The target was the bacterial UPF0250 protein BJN45_02125. Its binding site spanned a set of β-strands bearing both nonpolar and charged side chains, together with the adjoining loops and one side of a helix.

Target sequence: MASYKDTLLEFPCDFPLKIMGKAHDELAQVVLTIVTRHAPDFDGASMEMRASSGGNYLSLTCTVVATSKPQLDALYTDLTAHPLVKVVL

The starting design was an 88-residue minibinder that met this site mainly through its second helix, with further contacts from its first strand, its loops and its third helix.

Starting sequence: NLEEERRIVEETLEFRAPEDSEDFLEFLIETLRDLAKFLERILRKYALPGVPVSVVMEVNGRDVRLIAKANKKAIEVVRKLKDSVLGR

The predicted pose of the binder on its target:
């Protein structure tokens, strides 16, 4: 067994990306744009959203079909780089 | 060495709330509980039979740590995810 993919993490797999940011009208659209760029089969209607108890923050959950570690790396890099995004988990 | 491969090792994922906000910190802790459950599922998938698996959360002010424990091979999977997910 020589493939990194075959040895450590089995792809494809459902991967729950959690994105936390300030409550902002554009946060969901920004996240959708980034996620669909790297996972074009992602169904935007499946995105889940929760607000903090104080209402100041949003958490978005995008369960993507992850196909490789480089894909996940690119998703986290692009999401964390955006100013509306505070934490990606 | 089979005894060494079954030894429990530890990997820590560190998060810091970027704001001094109780609302954000509580929200981060809730969200990190979901991440901890996901990491446990990954660890159990790669754990050697009979090796215990745990992910424990520690909170200190704005710092939150998830402490993962399992055999070395299982921890290596979490470590590679940590390199991709955290510290960027």
């Amino acid at each position: 067994m020589a493939s990194y993919k075959d040895t450590l993490l089995e792809f494809p797999c459902d991967f729950p990306l959690k994105i936390m940011g300030k409550a902002h009208d554009e946060l969901a659209q920004v996240v959708l744009t980034i996620v669909t760029r790297h996972a074009p089969d992602f169904d935007g209607a499946s995105m889940e959203m929760r607000a903090s108890s104080g209402g100041n923050y949003l958490s978005l959950t995008c369960t993507v079909v992850a196909t490789s570690k480089p894909q996940l790396d690119a998703l986290y890099t692009d999401l964390t780089a955006h100013p509306l995004v505070k934490v990606v988990l | 060495n089979l005894e060494e491969e079954r030894r429990i090792v530890e990997e820590t994922l560190e998060f810091r709330a970027p704001e001094d906000s109780e609302d954000f910190l509580e929200f981060l802790i809730e969200t990190l509980r979901d991440l901890a459950k996901f990491l446990e599922r990954i660890l159990r998938k790669y754990a050697l039979p009979g090796v215990p698996v745990s992910v424990v959360m520690e909170v200190n002010g704005r710092d939150v740590r998830l402490i993962a424990k399992a055999n070395k091979k299982a921890i290596e999977v979490v470590r590679k995810l940590k390199d991709s997910v955290l510290g960027r």

No assay was performed, and every structure and effect on binding described here was predicted by a model. Each trial made one substitution in the current lead, the best binder up to that point, and was judged against it.

## Trial 1: F27W

For F27W, the predicted outcome was a loss of affinity. Phe27, in the binder's second helix, had rested against target Met20, Arg50 to Ser52 and Tyr57 to Ser59. Tryptophan kept Met20 and hydrogen-bonded to Ser59, but left the others for Lys18, Val87 and Leu89. The larger ring probably did not fit the original niche.

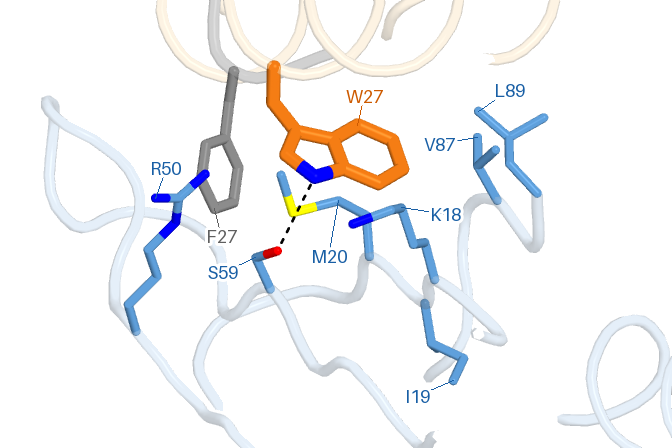
F27W, with the old side chain gray, the new one orange and target residues blue, including Lys18, Met20, Arg50 and Ser59. Each close-up shows one of several predicted models, with close polar atoms joined by dashes; the text counts only contacts that most of the models share.

## Trial 2: L32W

The takeaway for L32W was that modelled binding deteriorated. Both side chains reached target Leu89 from the second helix, so the added bulk found no new partner. Binder Ser21 also lost target Tyr57, and binder Phe24 lost Lys86 and Val87, suggesting that tryptophan disturbed the surrounding fit.

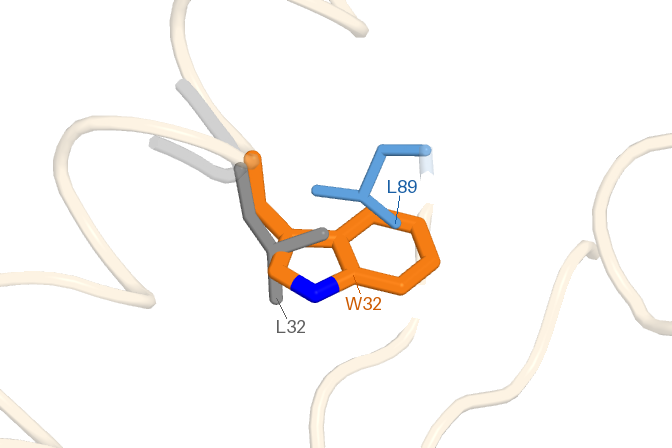
L32W beside target Leu89.

## Trial 3: V77Y

For V77Y, the model indicated essentially unaltered binding. Tyrosine, like valine, lay against target Leu8 from the third helix, and its hydroxyl found no target partner. Binder Phe38 lost contact with target Phe15 at no evident cost. Valine was retained.

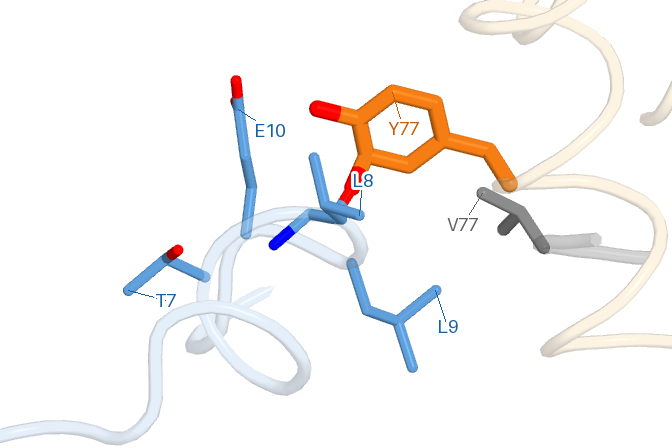
V77Y near the target segment from Thr7 to Glu10.

## Trial 4: Y46F

The Y46F variant was predicted to be inconsequential. In the second helix, Tyr46 had touched target Leu8 and hydrogen-bonded to its backbone. Phenylalanine gave up that bond but spread across Thr7, Leu8 and Leu9, which may have compensated. The starting design remained the current lead.

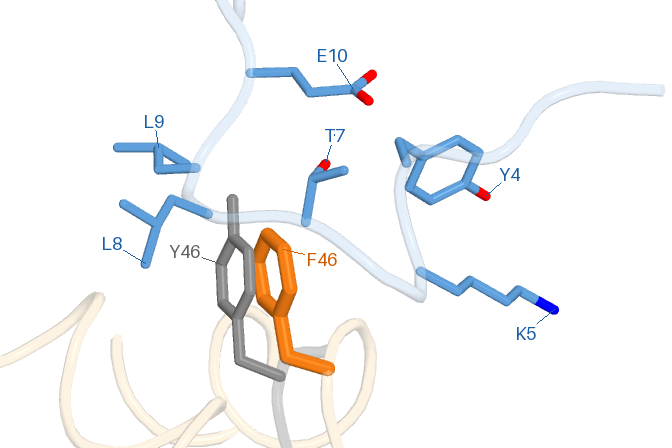
Y46F with target Thr7, Leu8, Leu9 and Glu10.

## Trial 5: D23H

With D23H included, the binder was expected to underperform the current lead. Asp23, early in the second helix, had hydrogen-bonded to target Ser52 and Asn56 and to the backbone of Gly54 and Asn56. Histidine only grazed Ser53 and Tyr57. A compact carboxylate can accept several hydrogen bonds from a loop, a role the ring apparently could not fill.

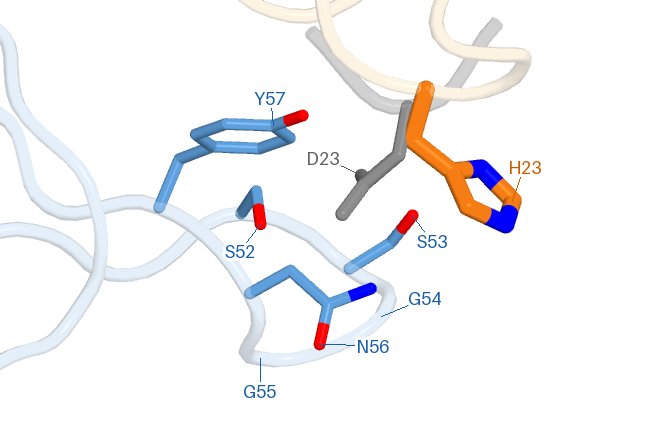
D23H at the target segment from Ser52 to Tyr57.

## Trial 6: K80E

With K80E present, the binder's predicted hold on the target tightened. Lys80, in the third helix, had touched target Leu8, and glutamate kept that contact while also reaching Lys69. No salt bridge appeared, but a negative charge plausibly suited the neighbourhood of that lysine better than a positive one. This variant became the current lead.

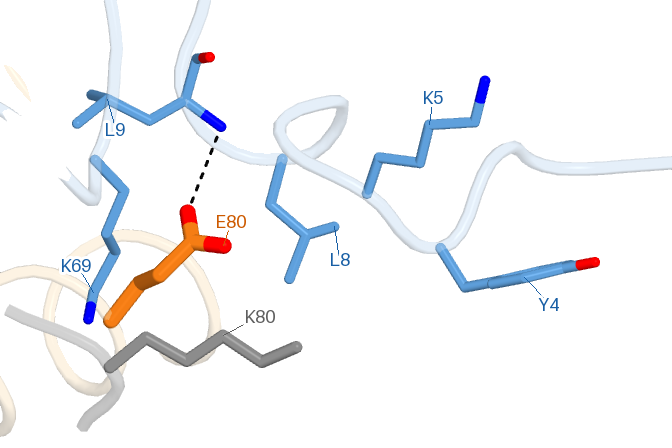
K80E with target Leu8, Leu9 and Lys69.

## Trial 7: F15Q

For F15Q, the predicted outcome was no appreciable change in affinity. The binder's Phe15, on its first strand, had leaned on target Leu89, whereas glutamine met Val87. An aromatic ring seemed dispensable here, but the substitution was not carried forward.

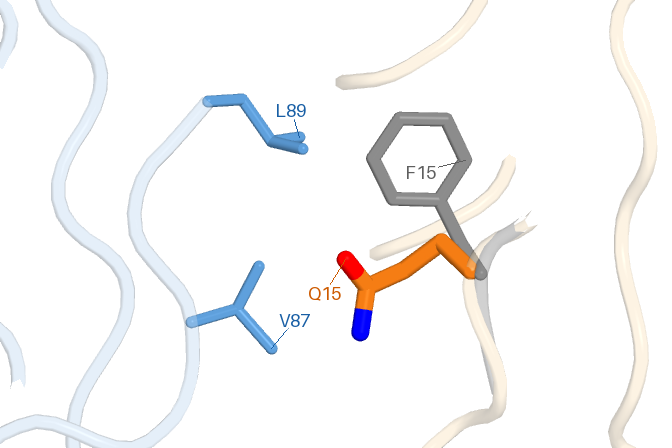
Binder substitution F15Q beside target Val87 and Leu89.

## Trial 8: F24Y

The upshot of F24Y was that computed binding held steady. From the second helix, either ring contacted target Met20 and Tyr57, with tyrosine exchanging Val87 for Lys86. The shared aromatic packing probably mattered more than the hydroxyl, and Phe24 stayed.

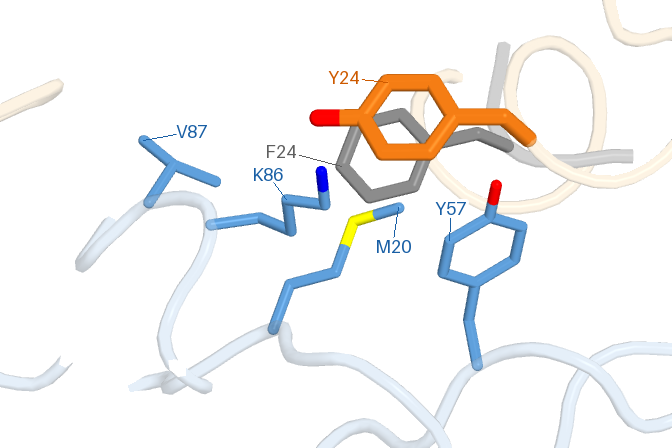
F24Y among target Met20, Tyr57, Lys86 and Val87.

## Trial 9: T31N

For T31N, the model indicated greatly improved binding. Thr31, midway along the second helix, had sat against target Lys18, Met20 and Leu89. Asparagine relinquished Leu89 but hydrogen-bonded to Ser59, its amide apparently reaching a partner that threonine could not. A new salt bridge between binder Asp83 and target Lys69 may have helped, although Asp83 also approached the like-charged target Asp73. T31N joined K80E in the current lead.

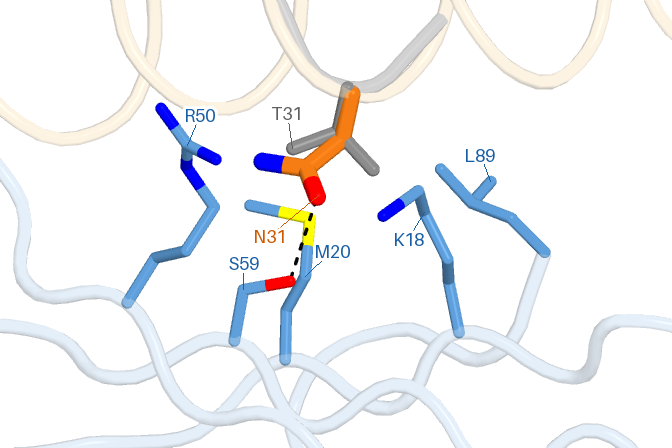
T31N with target Lys18, Met20, Arg50, Ser59 and Leu89.

## Trial 10: F38H

The computed verdict on F38H was strongly detrimental. Phe38, in the second helix, had nestled against target Phe15 and Pro16. Histidine left Phe15 and hydrogen-bonded to the backbone of target Pro16, Lys18 and Leu89. The binder shifted, and its Asp23 lost bonds to target Ser52 and Gly54. The new polar contacts seemingly could not repay the lost nonpolar fit and the displacement.

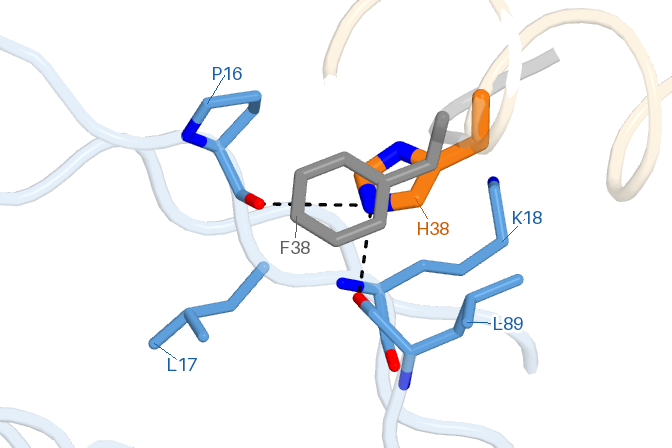
F38H near target Pro16, Leu17, Lys18 and Leu89, with the old binder laid onto the new pose.

## Trial 11: F27R

A binder carrying F27R was expected to bind less well than the current lead. Arginine preserved contact with target Met20, Ser52 and Ser59, but lost Ala51, Tyr57 and Leu58 and brought a positive charge close to target Arg50. Reduced packing and repulsion probably both contributed.

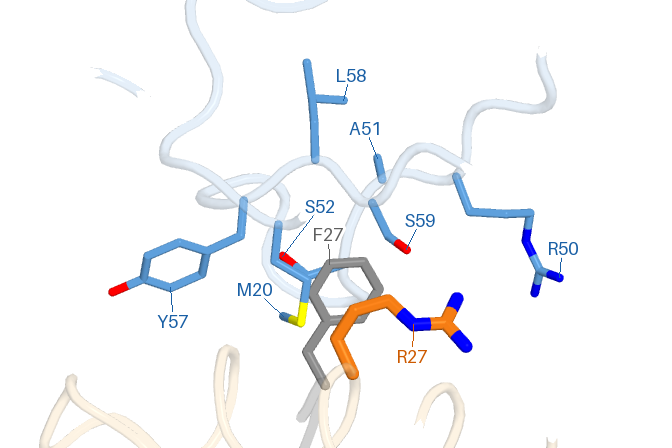
F27R with target Met20, Arg50, Ser52, Tyr57 and Ser59.

## Trial 12: K45P

With K45P in place, the modelled grip on the target loosened. Lys45, late in the second helix, had formed a salt bridge with target Glu10, while proline made no lasting contact. Binder Tyr46 also lost its contacts with Glu10. Because proline can distort a helix, the cost could not be assigned to the missing charge alone.

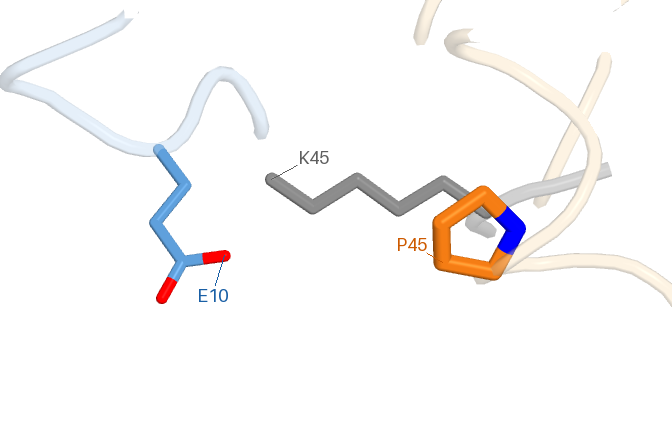
K45P near target Glu10.

## Trial 13: L28P

For L28P, the predicted outcome was a large loss of affinity. Leu28 had touched target Met20, but the variant could not be placed reliably on the target, so its contacts were unknown. Proline lacks the backbone hydrogen-bond donor that a helix relies on, and may have disrupted the second helix.

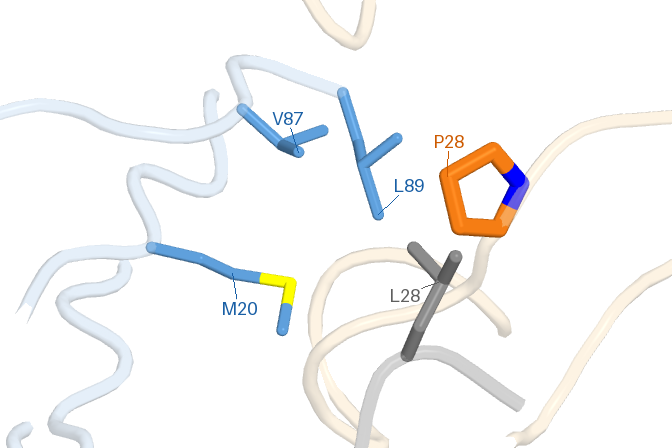
L28P laid onto the earlier design's pose, near target Met20, Val87 and Leu89.

## Trial 14: D23M

The takeaway for D23M was that predicted binding deteriorated sharply. Methionine still lay against target Gly54 and Tyr57, but made none of aspartate's hydrogen bonds to the loop. Occupying the space was apparently no substitute for satisfying its polar groups.

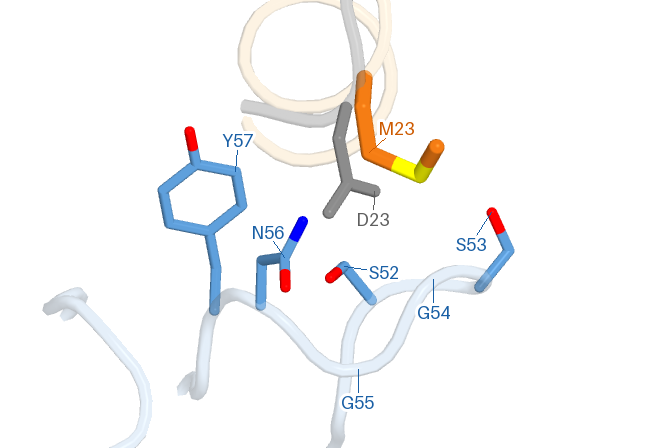
D23M with target Ser52, Gly54, Asn56 and Tyr57.

## Trial 15: D23F

For D23F, the model indicated impaired binding. Phenylalanine merely brushed target Ser53 and Tyr57 and, like histidine and methionine, forfeited aspartate's hydrogen bonds. That shared loss was the likely cause in each case, although the contacts did not explain why methionine fared worst.

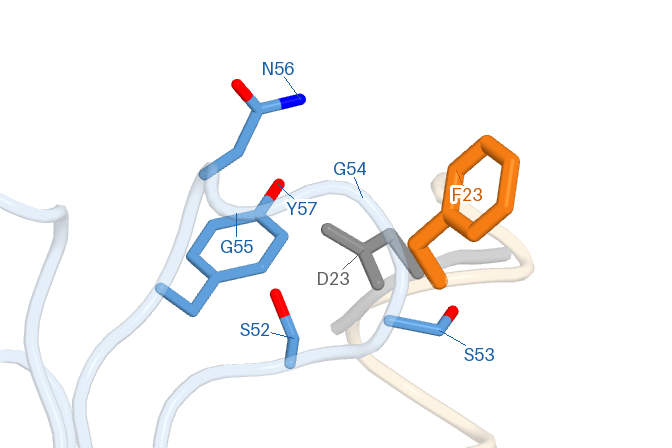
D23F beside the target segment from Ser52 to Tyr57.

## Trial 16: L81I

The L81I variant was predicted to be beneficial. Leu81, in the third helix, had contacted target Leu9 and Phe15, and isoleucine kept only Phe15. However, binder Tyr46 now reached target Leu9, and binder Leu28 reached target Leu89. The different branching may have let other side chains settle more favorably. L81I was carried into the current lead.

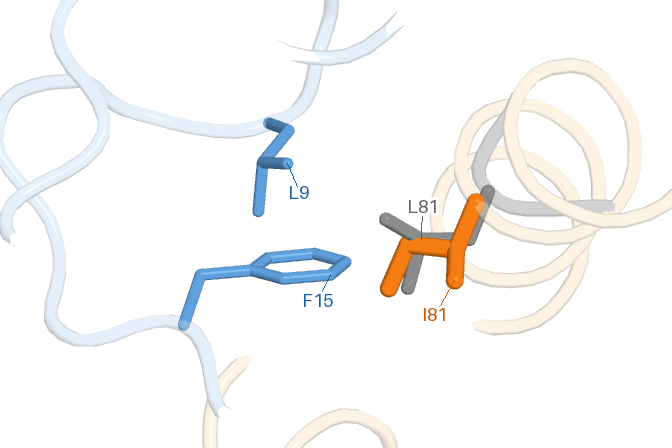
L81I with target Leu9 and Phe15.

## Trial 17: N31D

With N31D included, the binder was expected to track the current lead closely. Asn31 by then hydrogen-bonded to target Arg50 as well as Ser59. Aspartate kept the Ser59 bond and formed salt bridges with Lys18 and Arg50. Binder Asp34 lost its own bridge to Arg50 and binder Leu28 lost target Leu89, perhaps cancelling any benefit. Asn31 was retained.

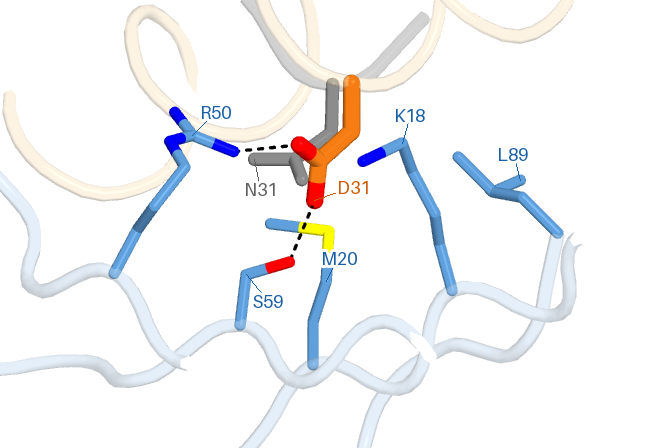
N31D among target Lys18, Met20, Arg50 and Ser59.

## Trial 18: F38M

With F38M present, the binder's predicted hold weakened. Methionine kept target Pro16 but, like histidine, lost target Phe15. That contact had lapsed harmlessly with V77Y, so it was probably not the whole explanation. The ring's shape may also have mattered, as may binder Tyr46 losing target Leu9 and its bond to the Glu10 backbone.

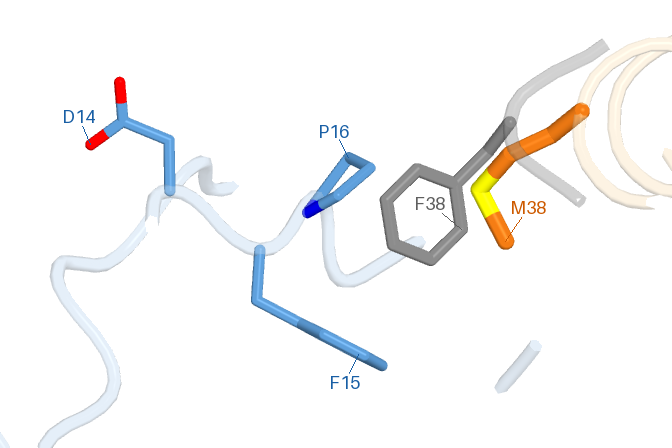
F38M beside target Asp14, Phe15 and Pro16.

## The final design

The best design combined K80E, T31N and L81I. It was predicted to bind far better than the start, and its interface was modelled with confidence.

Final sequence: NLEEERRIVEETLEFRAPEDSEDFLEFLIENLRDLAKFLERILRKYALPGVPVSVVMEVNGRDVRLIAKANKKAIEVVREIKDSVLGR

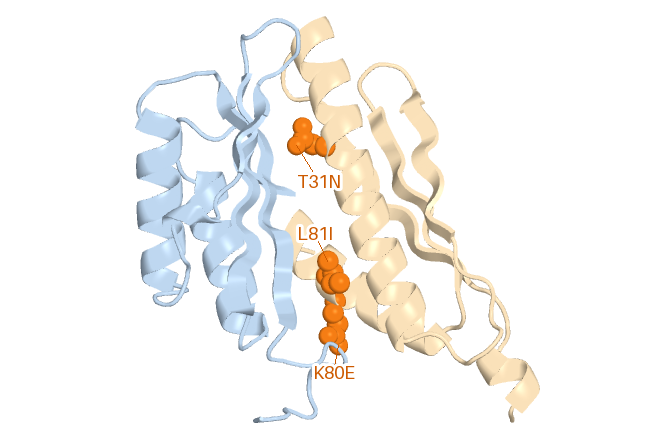
The final complex, with the target pale blue, the binder pale orange and the side chains that differ from the start as orange spheres.

## What the target wanted from a binder

The predictions favored an unbroken second helix with closely matched side chains. Position 23 called for aspartate to hydrogen-bond with the target loop from Ser52 to Asn56. Phenylalanine was preferred at position 27, against target Met20 and Tyr57, and at position 38, against target Phe15 and Pro16. Position 31 did best with asparagine or aspartate, either of which reached target Ser59. In the third helix, the predictions favored glutamate at 80, near target Leu8 and Lys69, and isoleucine at 81, against target Phe15.

Binder positions 15, 24, 46 and 77 each tolerated the one alternative tried, without gain. The predictions disfavored proline at 28 or 45, tryptophan at 27 or 32, arginine at 27 beside target Arg50, and substitutions that gave up the hydrogen bonds of Asp23 or the nonpolar ring of Phe38.